# Designing a minibinder for a Euzebyales dodecin domain-containing protein

Target sequence: MAVLNSIELQGVSETGWREAANEALSEAGRTLRHIRRMDVLGTSAAVGSDGAVTEYRAQVRLTFEVETAHEREGRAGATPQGRPPRAGR

Starting binder: SKDERIKNRLAELLATSSPESKLLRRDFLREWKKLGGKDPLKAARKVVEKGRKENEKMGDPHLKIHVNLLEREVKRLEAQ

Predicted structure:
Amino acid sequence: MAVLNSIELQGVSETGWREAANEALSEAGRTLRHIRRMDVLGTSAAVGSDGAVTEYRAQVRLTFEVETAHEREGRAGATPQGRPPRAGR
Amino acid sequence: SKDERIKNRLAELLATSSPESKLLRRDFLREWKKLGGKDPLKAARKVVEKGRKENEKMGDPHLKIHVNLLEREVKRLEAQ
Repeated sequence: MAVLNSIELQGVSETGWREAANEALSEAGRTLRHIRRMDVLGTSAAVGSDGAVTEYRAQVRLTFEVETAHEREGRAGATPQGRPPRAGR
Repeated sequence: SKDERIKNRLAELLATSSPESKLLRRDFLREWKKLGGKDPLKAARKVVEKGRKENEKMGDPHLKIHVNLLEREVKRLEAQ
């Protein structure tokens, strides 16, 4: 049974909020193999002295699957990806 | 100033509710203060190094990803 875990990240970009969110998603994807969901929790922007946006910021929550202890025990010598969430504890 | 702008960008990158980003942000601002409020990129690299050493023991993807994201932004700013 797959267990879900999440991580909150903030991405930044000079281009736009979508690009800022994708910076965070791209970096997390270098580590996590099974990202299932991205929720954009909020956006903000830095505004320069001339009134132009200079930096876009996107706060995201990424939900991903992790190997449970049961799944690890079924594969001798395997190390689980990250910590499972503490459901019901 | 350029240092203040870079410090603000790096601190903002670490401004999430997660325990890992809060820890890194606290360490970053502390290191930046030790440098006299200067050279935020050097401060951030010290935080990256410390975070990588801690992660060698834990193997926690949460900390790893936060450290990687910080280092990615540091490298980008250094190239500008």

All structures here are computed rather than measured, so read every effect on binding as a prediction.

## Helices 1 and 4 at the target's strand and helix

Q: Binder L69, in helix 4, packs against the target's strand residue L9 and helix residue E27. What does the swap L69D do?

A: It ranks far worse, and the starting design remains the parent sequence, the best so far. The model cannot place the variant with confidence. Aspartate probably gives up hydrophobic packing while bringing negative charge beside target E27.

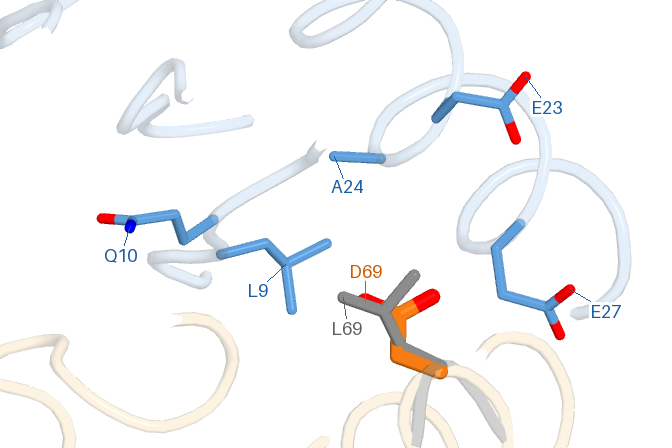
L69D laid onto the parent's pose near target L9, A24 and E27, with the old side chain gray, the new one orange and target residues blue. Dashes in these pictures mark polar contacts in a single prediction; the text follows the consensus of the predictions, so the two can differ.

Q: In helix 1, binder L13 rests on target V12. How does L13F fare?

A: Predicted affinity rises, and L13F is carried forward. Phenylalanine keeps the V12 contact and adds a backbone hydrogen bond to target Q10. Salt bridges also shift elsewhere, so the gain need not come from the ring itself.

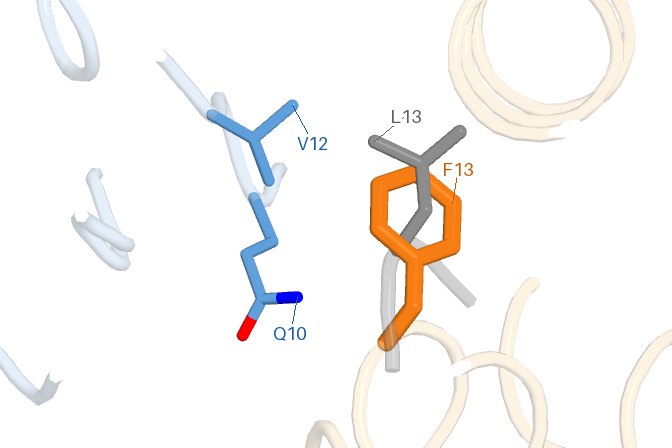
L13F with target Q10 and V12.

Q: Binder H62, in helix 4, lies against target I7 and R83. What happens with H62D?

A: The swap is expected to reduce affinity. Aspartate still touches I7 but loses R83, despite their opposite charges. A short, charged side chain likely covers this partly hydrophobic patch less well than a ring.

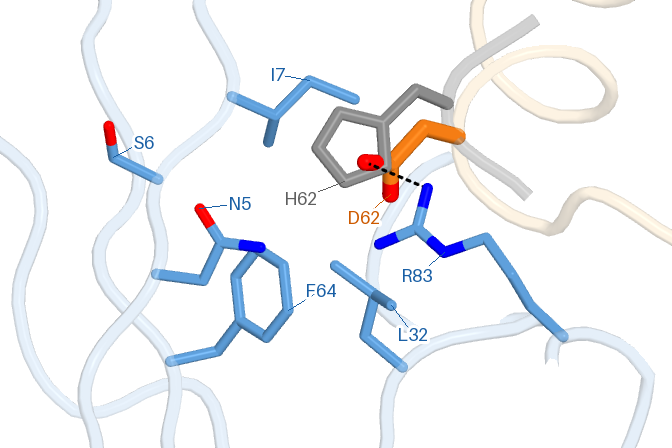
H62D with target I7, F64 and R83.

Q: Binder P61, early in helix 4, only grazes target T31, L32 and the loop around G82. What comes of P61Y?

A: It ranks worse. Tyrosine packs on T31, but binder contacts with target loop residues R83, R86 and R89 are lost. Compact, rigid proline may suit this end of the helix better.

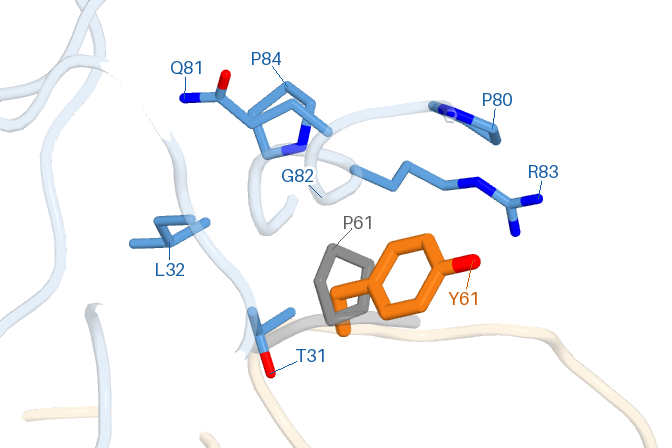
P61Y with target T31, L32 and P80 through P84.

Q: With binder L69 still against target L9 and E27, what is the effect of L69F?

A: Predicted affinity falls sharply. The ring reaches further, adding target Q10, G11, E23 and A24, but binder F13 and H66 lose hydrogen bonds to the target's strand. Together with L69D, this suggests a site that needs leucine's size and shape as well as its hydrophobicity.

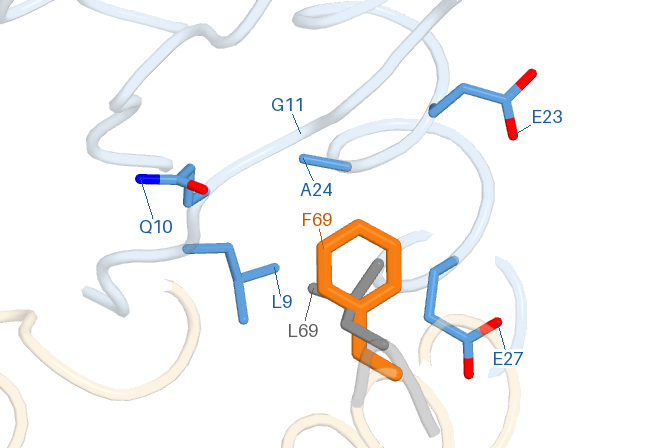
L69F with target L9, Q10, E23, A24 and E27.

Q: Binder R9, in helix 1, hydrogen-bonds to target T54 and sits near the similarly charged target R57. How does R9W compare?

A: This variant ranks worse. Tryptophan packs on target A46, E55 and R57 and makes a backbone hydrogen bond with R57, while binder E12 loses its salt bridge to that arginine. This charged surface may prefer a flexible polar partner.

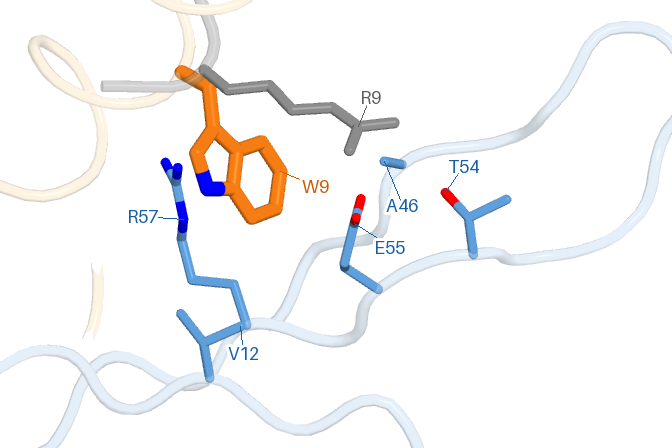
R9W with target A46, T54, E55 and R57.

Q: The parent sequence now carries F13, and its L69 still meets target L9 and E27. What does L69D do in this background?

A: Again it ranks far worse, with no reliable placement on the target. The change in helix 1 does not appear to make an acid any more tolerable here.

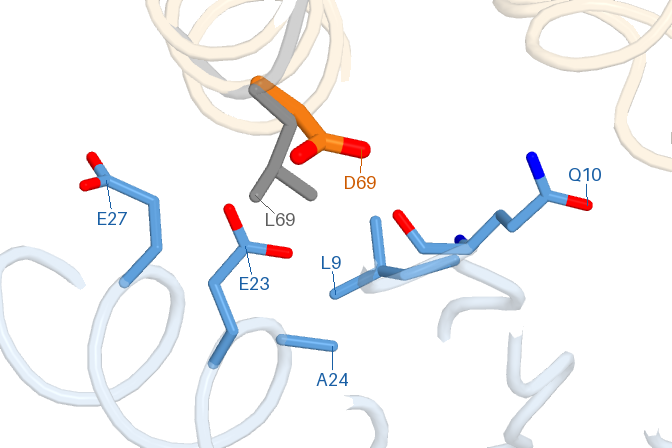
L69D overlaid on the parent's pose, with target L9, A24 and E27.

Q: Binder I65, in helix 4, nestles among target I7, L9, A28, T31 and L32. What follows from I65Y?

A: The swap is expected to reduce affinity greatly, and the binder's position becomes uncertain. Tyrosine is probably too long and polar for this hydrophobic groove between strand and helix.

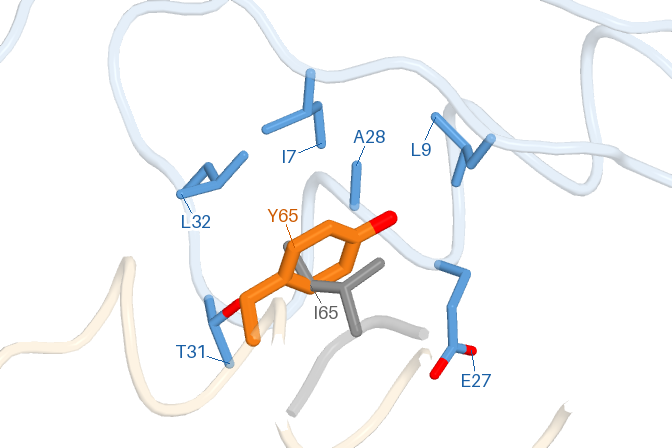
I65Y with target I7, L9, A28, T31 and L32.

Q: Binder F13 touches target V12 and makes a backbone hydrogen bond with Q10. What about F13A?

A: Predicted affinity is about unchanged, and F13 stays. Alanine only brushes Q10, while binder E12 gains a backbone hydrogen bond to it. The ring seems dispensable, which argues against bulk as the explanation for the L13F gain.

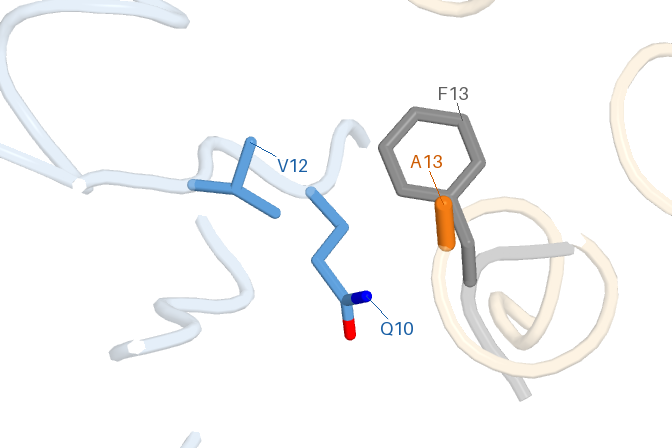
F13A with target Q10 and V12.

Q: Back in the groove lined by target I7, L9, A28, T31 and L32, how does the binder swap I65R turn out?

A: It ranks far worse, and no dependable binding pose emerges. Like tyrosine, arginine is likely too long and polar, and it would also bury a charge.

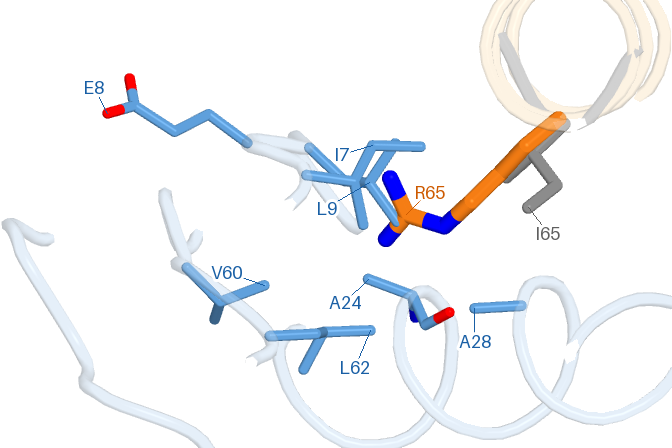
I65R superimposed on the parent's pose, with target I7, L9, A24 and A28.

## Polar side chains around the groove

Q: Binder K64, in helix 4, makes only glancing contact with target T31. What does K64S bring?

A: Predicted affinity falls. Serine has no lasting target contact, and the binder loses salt bridges to target R83 and R89. The local contacts explain little, though serine's weaker preference for helices could contribute.

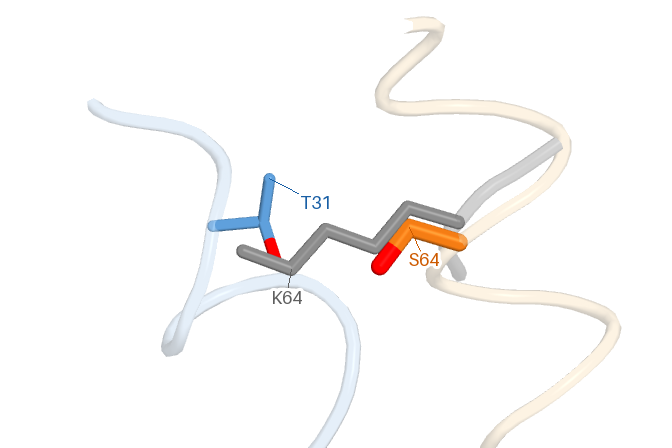
K64S with target T31.

Q: In helix 1, binder E12 forms a salt bridge with target R57. How does E12A perform?

A: It ranks worse. Alanine hardly reaches target Q10 or R57, and losing the charge pair is a plausible cause, although contacts with target R83, R86 and R89 also disappear.

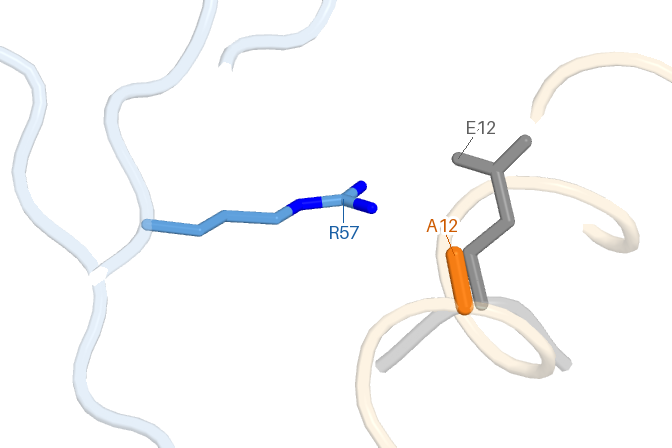
E12A with target R57.

Q: Binder S18, in the loop after helix 1, lightly touches target E8. What is the result of S18N?

A: This swap is expected to reduce affinity. Asparagine packs on E8 and hydrogen-bonds to its backbone, but binder F13 loses its bond to target Q10. The larger residue may shift how the binder lies along the strand.

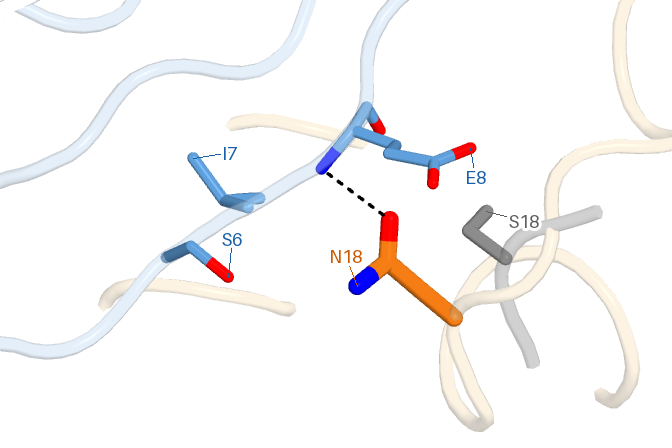
S18N with target S6, I7 and E8.

Q: Binder N68, in helix 4, packs on target E27 and hydrogen-bonds to it. Where does N68H rank?

A: Far worse than the parent sequence. Histidine keeps the hydrogen bond but loses the packing, and salt bridges to target R83 and R89 vanish. The ring may fit less well than the amide, though the contacts do not account for so large a drop.

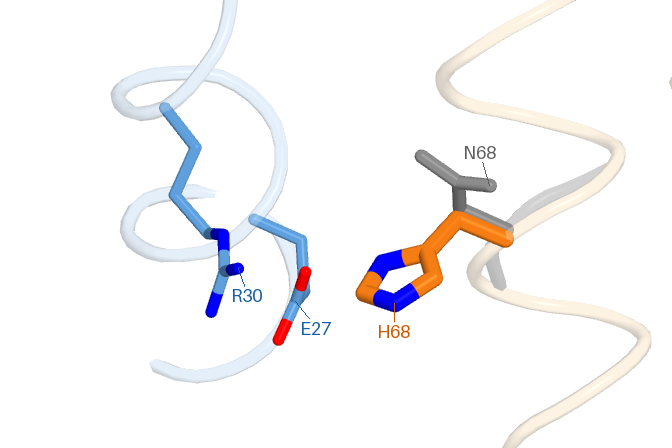
N68H with target E27 and R30.

## Along helix 4 and neighboring helix 3

Q: Binder E73, in helix 4, sits close to another acid, target E55. What does E73L change?

A: Predicted affinity rises sharply, and E73L joins L13F in the parent sequence. Leucine scarcely touches E55, so relief of charge repulsion is a likelier cause than new packing. Binder R9 now forms a salt bridge with E55 and a hydrogen bond with target Q10, while binder E12 loses its bridge to target R57.

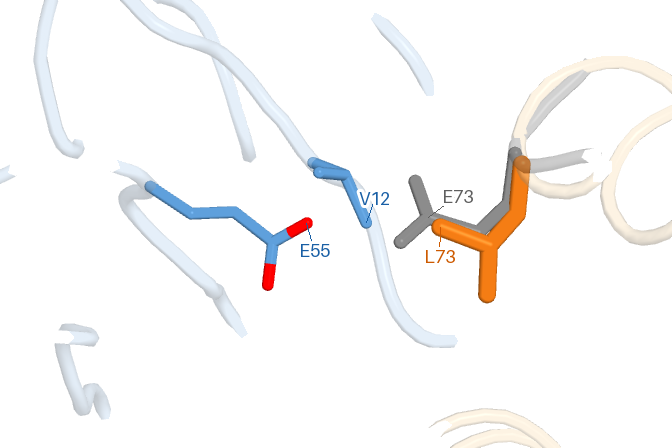
E73L with target V12 and E55.

Q: Further along helix 4, binder R76 leans on target V12 and forms a salt bridge with E23. What happens with R76L?

A: The variant ranks worse. Leucine packs on target E14 instead, and binder F13 also loses contact with V12. This acidic area probably favors arginine's reach and positive charge.

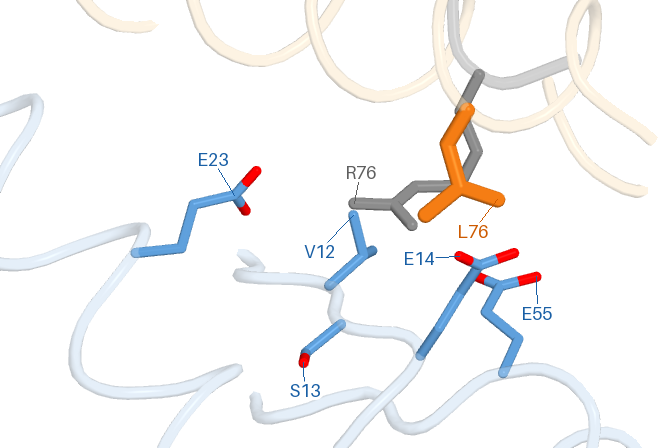
R76L with target V12, E14 and E23.

Q: Binder M58, in helix 3, just skims target R86. What effect does M58K have?

A: It ranks about the same, and the parent sequence keeps M58. Lysine makes no persistent contact with the target, suggesting that this peripheral position contributes little.

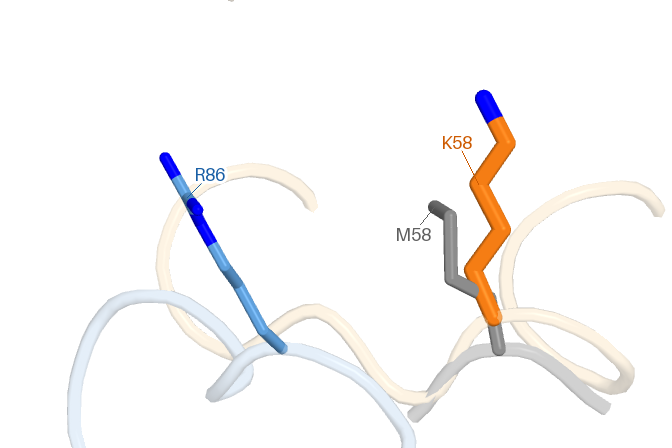
M58K with target R86.

Q: Binder H66, in helix 4, packs against target L9. How does H66L fare?

A: Predicted affinity falls. Leucine still meets L9, but binder I65 loses target I7, F13 loses target V12, and S18 loses its hydrogen bond to the target's E8 backbone. Histidine's flat, polar ring may help seat the binder along the strand.

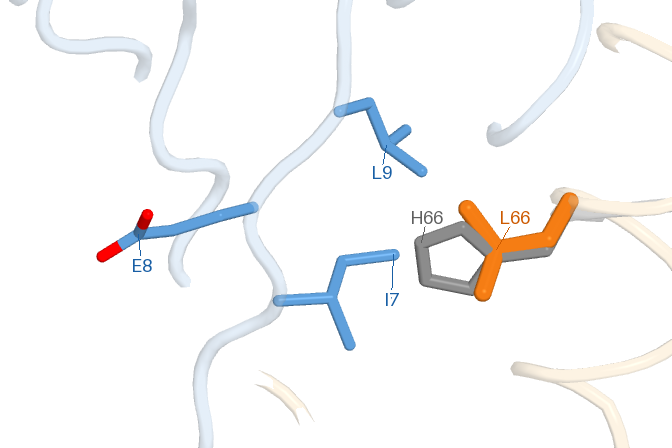
H66L with target I7, E8 and L9.

## The whole interface

The best design overall is L13F/E73L, which ranks far better than the start and has a confidently modeled interface.

Final sequence: SKDERIKNRLAEFLATSSPESKLLRRDFLREWKKLGGKDPLKAARKVVEKGRKENEKMGDPHLKIHVNLLERLVKRLEAQ

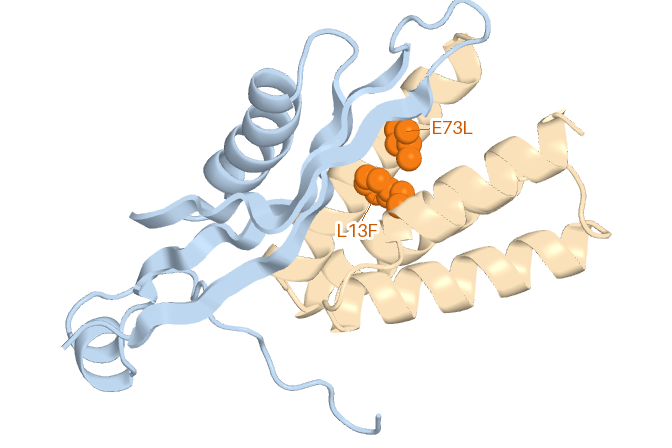
The final complex, with the target pale blue, the binder pale orange and the side chains that differ from the start as orange spheres.

The predictions favor medium-sized aliphatic side chains at the heart of the interface: binder I65 in the groove formed by target I7, L9, A28, T31 and L32, and binder L69 against target L9, A24 and E27. Both the charged and the aromatic replacements tried there are expected to reduce affinity greatly.

Around that core, the models prefer the binder's histidines at 62 and 66, N68 against target E27, and a small S18 beside target E8, with P61 and K64 left in place. Binder positions 13 and 58 appear more tolerant.

At the charged edge, the predictions favor binder R9 near target E55, binder R76 paired with target E23, and an uncharged residue such as leucine at binder position 73. Glutamate outranks alanine at binder position 12, though that comparison predates E73L. Avoid placing an acid beside target E55, and avoid adding bulk merely to touch more of the target, since extra contacts often accompany lower predicted affinity.